Student: The target is the probable polysaccharide deacetylase pdaA from Dermatophilaceae: MRTSGGRRKAITAAAITGLVVASIGTATTSQAAPKETRKPTATTSAAAAKPVAKPSSKTKKNSKVVYLTFDDGPSPKYTPQVLNLLKQHNAKATFFVLGGNAKNNPSLIKQIRAGGHAIGNHTYTHPWLTKIAPNRIANELTSTDAAIGSRTSCMRPPGGFVNQTVRNAVAKQGKKVVMWTVDASDWSRPGVNTIVNRVMKNTRNGSIVLMHDGGGPRSQSVAALGQVLPKLAKAGYRFETLPQCR

The starting minibinder is: MEEEFEKAVKNATSKDIDLFIELLREWVKEGDINLDGSSIGYALKFKSEKLLELYKRILKGDDDISDEDVRELMEVFAQHDPNFFKYFLLRRK

Computed backbone of the complex, before any changes:
Amino acid sequence: MRTSGGRRKAITAAAITGLVVASIGTATTSQAAPKETRKPTATTSAAAAKPVAKPSSKTKKNSKVVYLTFDDGPSPKYTPQVLNLLKQHNAKATFFVLGGNAKNNPSLIKQIRAGGHAIGNHTYTHPWLTKIAPNRIANELTSTDAAIGSRTSCMRPPGGFVNQTVRNAVAKQGKKVVMWTVDASDWSRPGVNTIVNRVMKNTRNGSIVLMHDGGGPRSQSVAALGQVLPKLAKAGYRFETLPQCR
Amino acid sequence: MEEEFEKAVKNATSKDIDLFIELLREWVKEGDINLDGSSIGYALKFKSEKLLELYKRILKGDDDISDEDVRELMEVFAQHDPNFFKYFLLRRK
Repeated sequence: MRTSGGRRKAITAAAITGLVVASIGTATTSQAAPKETRKPTATTSAAAAKPVAKPSSKTKKNSKVVYLTFDDGPSPKYTPQVLNLLKQHNAKATFFVLGGNAKNNPSLIKQIRAGGHAIGNHTYTHPWLTKIAPNRIANELTSTDAAIGSRTSCMRPPGGFVNQTVRNAVAKQGKKVVMWTVDASDWSRPGVNTIVNRVMKNTRNGSIVLMHDGGGPRSQSVAALGQVLPKLAKAGYRFETLPQCR
Repeated sequence: MEEEFEKAVKNATSKDIDLFIELLREWVKEGDINLDGSSIGYALKFKSEKLLELYKRILKGDDDISDEDVRELMEVFAQHDPNFFKYFLLRRK
């Protein structure tokens, strides 16, 4: 018993060091991850903010919109940094908040609201909603609204795992399911430049960008956000909350 | 993907489990994750007080934990923290 504990520690340290170098290349292909159950058009439920498709397409500043979204917060370490960056750039975003984190960070919920951002529901315990009964789905949503302190109008399924049963349960709670059109895959920690390049390459007018402000190490996500905000603004984007989450 | 995660937990070797533990310690430390107050902490507690205590022991550096007990913990992470579990699978190779 005790010898396996000591051996386990020594072996793990060596394996981590050896693996980090070789495998990073495969992380870049995970953008097409397990979203086969979603309906992936940016305009599906979010025919949001068709900014009255302006005939004056000629270079009016901020003629495009992008919806930055942040899953798995609030985080005492990272959410304030995200909020500060958004404020510096006069940007609004949408935060899909976990109930457990909301319960333990009510002042951060107030700060998100005070910044003019939208809050969506990301469930309480972050379960695969496709693997639990509809009454458990309802409980995950209602307990998270309670922890947030208000009734949310939108939610994002953990991991993007969604089917018709999940959609029906969510609709029964008076909520809209929100997916994404641009996956930064910042959770994989691919490097700041990689995250920035993914966002800049794939963002189009009306894009919903998935990033994270909690649930793990997010220093790369914060650093990438600091670069993405000015670059997208220079490219003519304004940053708005998701209409489904207002 | 859910079948991939279930298979990975079922077939995890002792070396896979050692890697899971080391990555988990780094993930929580760098993420500054509240042990009891996080979504994963609530998910573990909802499943079993034993699993929550096991998680705390691992994070404190306790290496005297059976592979079977860690496998039970891995099942909860596969279902409640798919991004960490994907991160583990990427590093396993």

All structures here, and all verdicts on whether binding strengthens, weakens or holds, are computed rather than measured.

Explain what Q79E does to the binder's predicted binding.

Tutor: It impairs it. Q79, in binder helix 5, makes a backbone-to-backbone hydrogen bond with target W128, whereas E79 only grazes H126, P127 and W128. Binder E30 also loses its salt bridge to target R189. A negative charge may suit this spot poorly. The starting design remains the current lead.

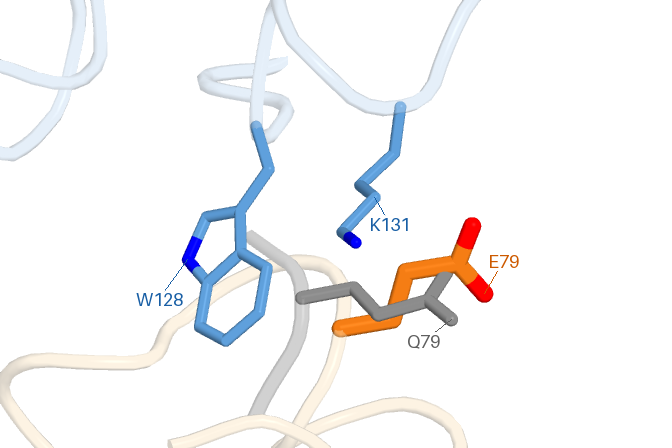
Q79E near target W128 and K131, with the old side chain gray, the new one orange and target residues blue. The close-ups each come from a single predicted structure, whose polar contacts are dashed; some don't hold up in repeat predictions, and the text doesn't count them.

Student: Classify E2Q/D32G as predicted to be affinity-enhancing, affinity-reducing or neutral.

Tutor: Affinity-enhancing. In helix 1, Q2 rests against target W128 and K131 as E2 did, and adds a hydrogen bond to K131. In a binder loop, G32 gives up most of D32's contact with target K77. The pose shifts, bringing hydrogen bonds from binder S39 to target N101 and Y124, and from binder D63 to target R8. Either mutation could be responsible, and both enter the current lead.

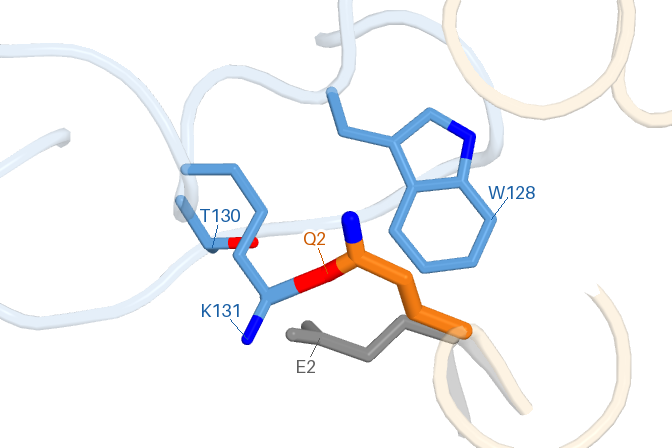
E2Q beside target W128, T130 and K131.

Student: What happens to predicted affinity when G37H is introduced?

Tutor: It falls. The backbone of loop residue G37 hydrogen-bonds to target N104, while histidine merely leans against it. Binder D63 and E26 also lose contacts with target R8 and I16. The loop may need glycine's small size or flexibility, so G37 stays.

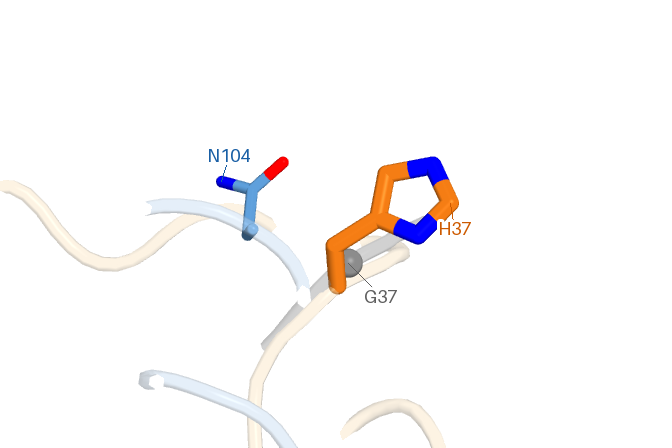
G37H beside target N104.

Student: What is Y87P expected to do to binding?

Tutor: It impairs it severely, leaving no reliable pose. Y87, in helix 6, lies against target V20 and R189. Proline removes the aromatic ring and cannot donate a helical backbone hydrogen bond, so it probably harms both the contact and the helix. It is dropped.

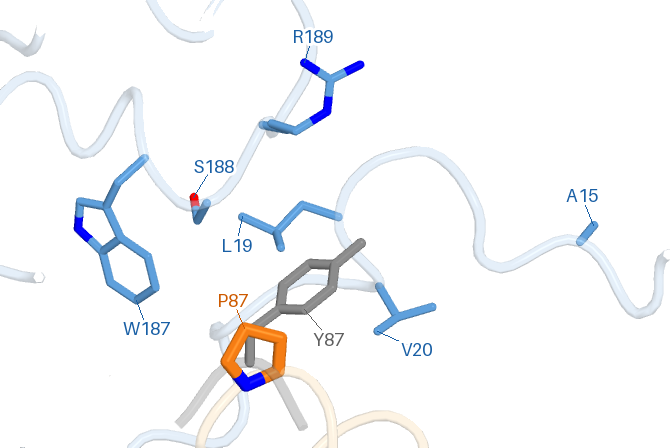
Y87P among target V20, W187, S188 and R189.

Student: How is Y42N/N83L classified in the predictions?

Tutor: Strongly affinity-reducing, again without a trustworthy pose. Y42, in helix 3, covers target G100, K103 and Y124 and hydrogen-bonds to N104, while N83, in helix 6, sits against target W187. Asparagine lacks tyrosine's reach, and leucine puts a nonpolar group in place of an amide. Either could do the damage, and neither is kept.

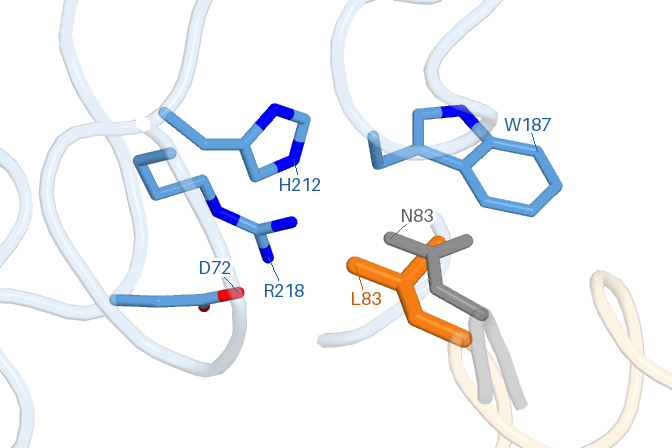
N83L near target D72, W187, H212 and R218.

Student: What happens to computed affinity with L19K/V70A?

Tutor: It holds steady. Position 19, in helix 2, has no lasting target contact as either residue, and V70, in helix 5, only brushes target R8 before alanine loses that touch. Binder D18 gains a salt bridge to target R7, and binder R91 a hydrogen bond to target S188, without evident benefit. The current lead stands.

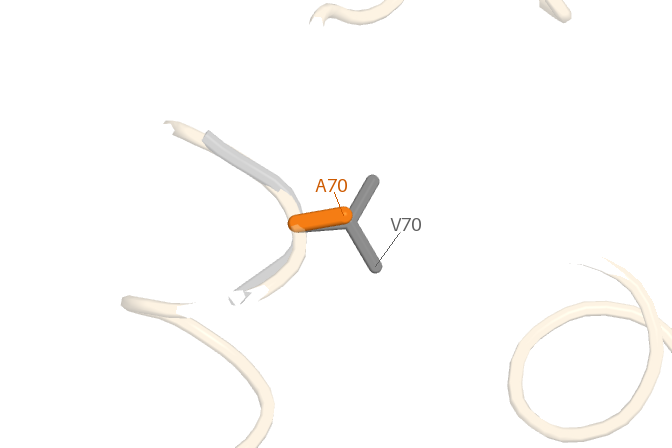
V70A, with the old binder laid onto the new pose and no target residue close enough to draw.

Student: Explain the predicted effect of D64N on binding.

Tutor: It leaves binding essentially unchanged. This loop residue skims target G5 and R7 in either form, so its charge seems dispensable. Binder D18 picks up a salt bridge to target R2, but the mutation is not adopted.

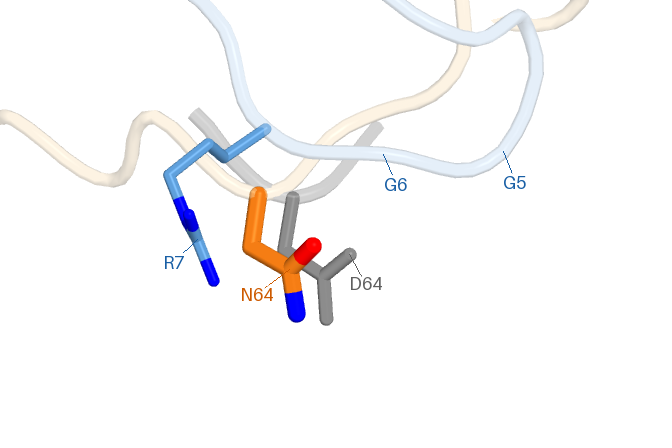
D64N near target G5, G6 and R7.

Student: Which predicted class does D18E/D63Q fall into?

Tutor: Neutral. D18, in helix 2, loses its salt bridge to target R8, and loop residue D63 loses its packing and backbone hydrogen bond with that arginine. Neither replacement makes steady contact, suggesting that these links to R8 contribute little. Both aspartates stay.

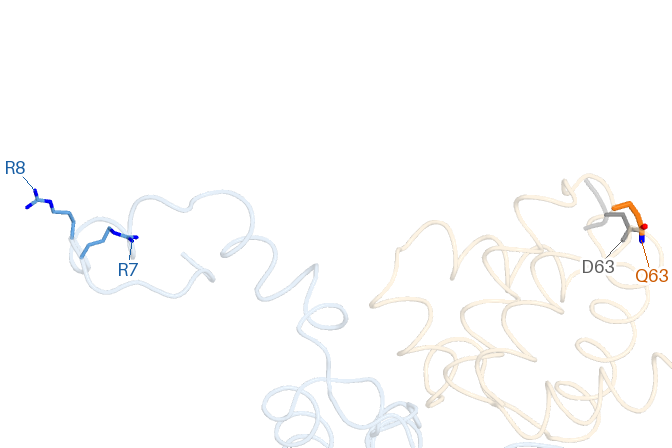
D63Q near target R7 and R8.

Student: What happens to modelled affinity with Q79R?

Tutor: It stays about level, so Q79 remains. Like glutamate earlier, arginine loses the backbone hydrogen bond to target W128 and only grazes H126 through W128. That loss alone therefore seems not to explain Q79E. Charge might, though the two mutations were made in different leads.

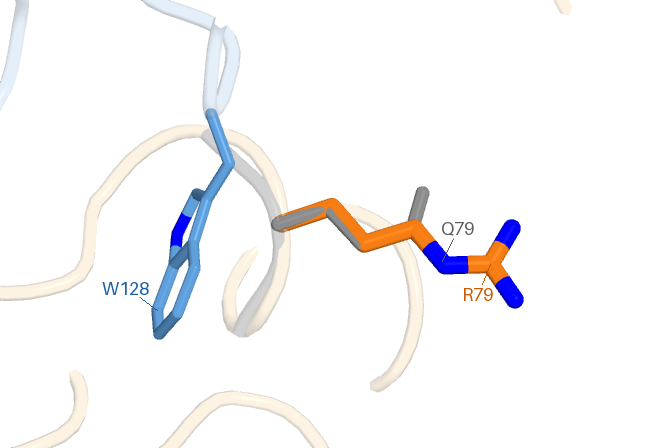
Q79R beside target W128.

Student: What does F5L/E26Q do to predicted binding?

Tutor: It impairs it. In helix 1, L5 still meets target W128, but without phenylalanine's aromatic face. In helix 2, Q26 loses E26's contact with target A15 and I16. Either change could account for the decline, and both are discarded.

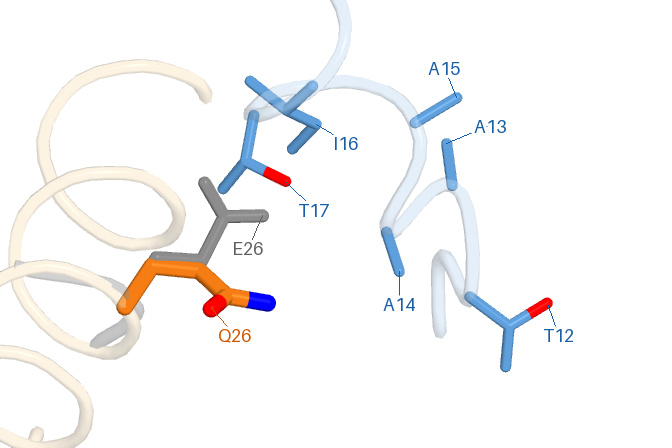
E26Q beside target T12 through T17.

Student: How do the predictions classify Q2E/E30Q?

Tutor: Strongly affinity-reducing, with no dependable pose, so the current lead stands. Q2 had contacted target W128 and K131. E30, in helix 2, had met target P217 and hydrogen-bonded through its backbone to K77 and Y78. Since the starting design tolerates E2, suspicion falls on removing E30's charge near target R189, but this step does not isolate it.

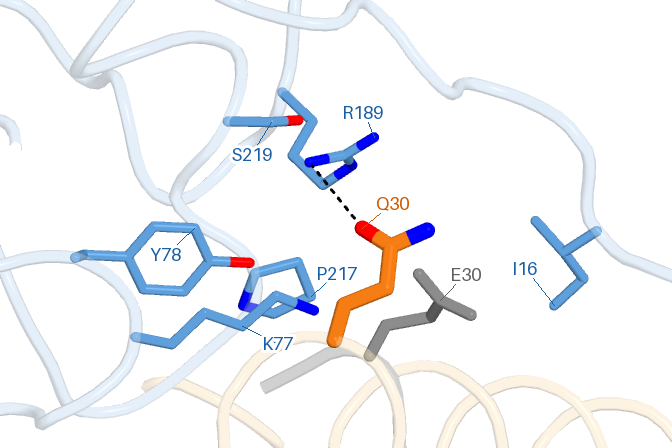
E30Q near target K77, Y78, R189 and P217.

Student: What happens to predicted affinity when P82H is introduced?

Tutor: It rises. P82, in helix 6, touches only target H126. Histidine keeps that contact, hydrogen-bonds to the H126 backbone and reaches W128 and P158, while binder Q79 settles against W128. The larger polar ring probably fills space that proline left open. H82 joins the current lead.

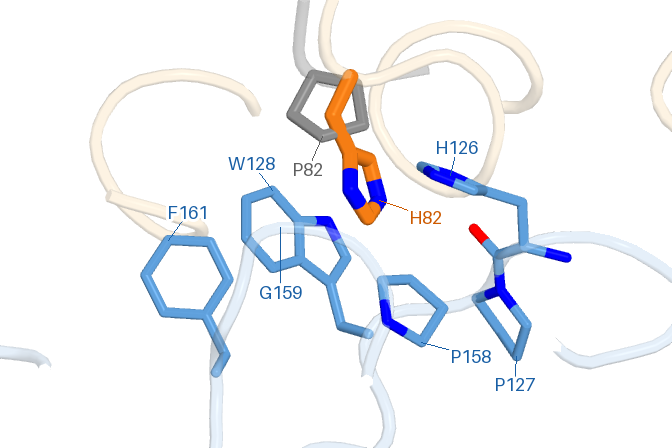
P82H among target H126, P127, W128, P158 and F161.

Student: Explain what A78S is expected to do to binding.

Tutor: It leaves it much the same. This helix 5 position hydrogen-bonds to target W128 through its backbone, which serine does equally well. Binder Q79's packing with W128 and H82's hydrogen bond disappear at no clear cost. A78 is retained.

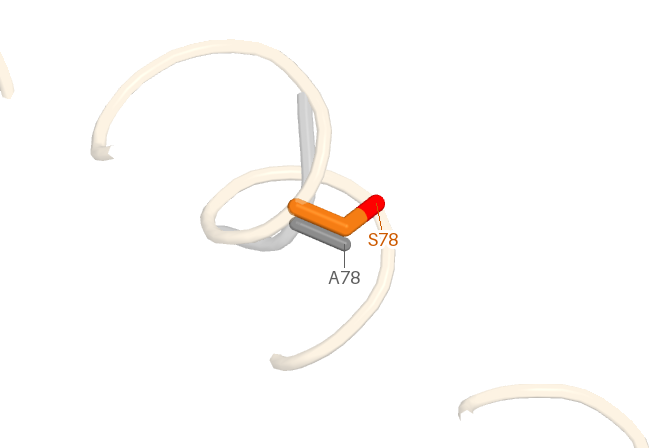
A78S, with no target residue close enough to draw.

Student: Classify N34D by its predicted affinity.

Tutor: Neutral, and it is not carried forward. Loop residue N34 hardly reaches target N104, and aspartate makes no stable contact. Binder H82 again loses its hydrogen bond, hinting that its benefit comes more from packing.

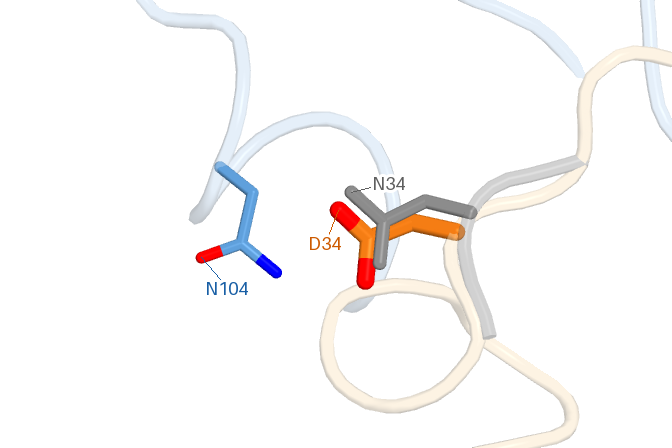
N34D near target N104.

Student: What happens to computed affinity with L23F/A43V?

Tutor: It falls sharply. Position 23, in helix 2, loses a faint touch with target I16, while position 43, in helix 3, keeps its contact with target T125. Despite gains elsewhere, binder F46 leaves target Y124 and T125, and binder Y42 leaves target G100. Extra bulk at either position may unseat helix 3. Neither mutation is kept.

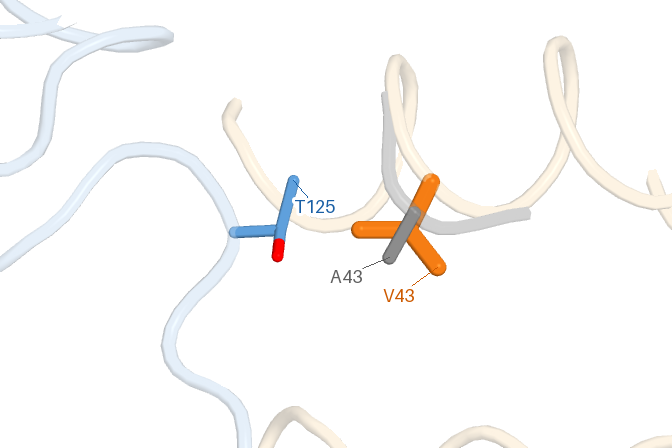
A43V beside target T125.

Student: What is I21E/S38M predicted to do to binding?

Tutor: It impairs it greatly. In helix 2, I21's packing against target R8 gives way to a salt bridge with R7. Loop position 38 stays marginal near target N101. The pose shifts, and binder F46, D63 and H80 lose packing with target Y124, R8 and T125, respectively. The new charge pair apparently cannot compensate, though neither mutation can be singled out. The current lead stands.

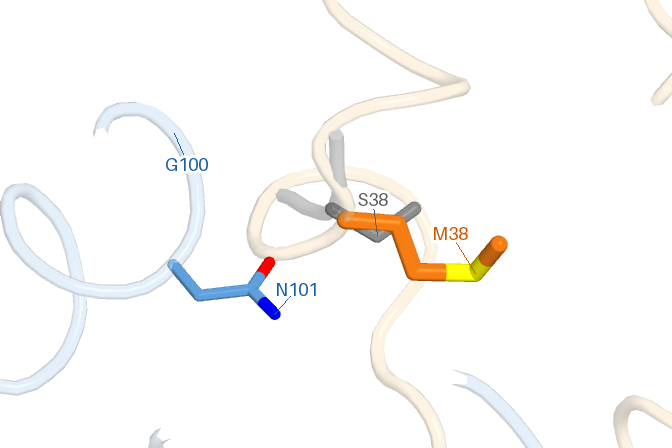
S38M near target G100 and N101.

Student: Which predicted class fits K86H?

Tutor: Neutral. In helix 6, lysine's long chain and histidine's ring both lie against target W187, so contact seems to matter more than charge. K86 stays.

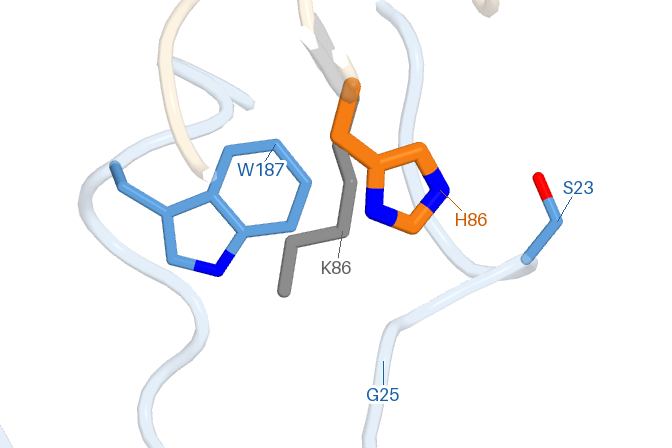
K86H near target S23, G25 and W187.

Student: Which design is best overall?

Tutor: The one carrying E2Q/D32G/P82H, predicted to bind far better than the start, with a confidently modelled interface: MQEEFEKAVKNATSKDIDLFIELLREWVKEGGINLDGSSIGYALKFKSEKLLELYKRILKGDDDISDEDVRELMEVFAQHDHNFFKYFLLRRK

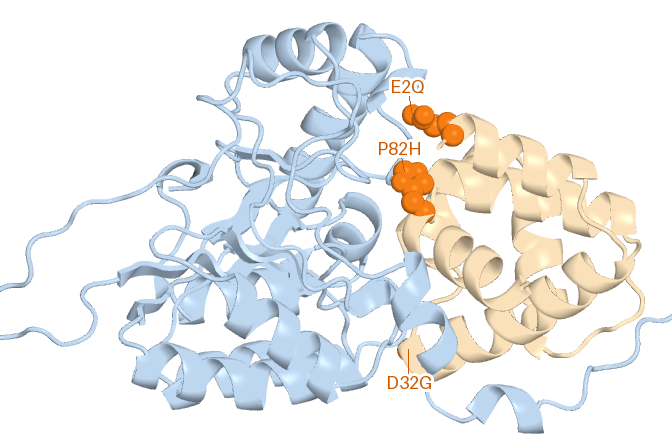
The final complex, with the target pale blue, the binder pale orange and side chains that differ from the start as orange spheres.

Student: What does this target want from a binder?

Tutor: The predictions favor close coverage of target Y124 through W128. Binder Y42, A43 and F46 meet Y124 and T125 with aromatic rings around a small side chain, and S39 adds hydrogen bonds. Histidines at 80 and 82 follow that stretch, while Q2, F5 and the backbone of A78 engage W128.

Around target W187 through R189, the favored design has N83, a long or ring-shaped side chain at 86, aromatic Y87 and acidic E30, with W27 against target P217. Support for several of these choices comes only from contacts or paired mutations.

The predictions disfavor proline at 87, histidine in place of G37 and glutamate at 79. They also warn, through pairs, against added bulk at 23 and 43, and against I21E with S38M. Extra salt bridges to the target's N-terminal arginines bring no predicted gain, so well-fitted packing around W128 looks the better investment.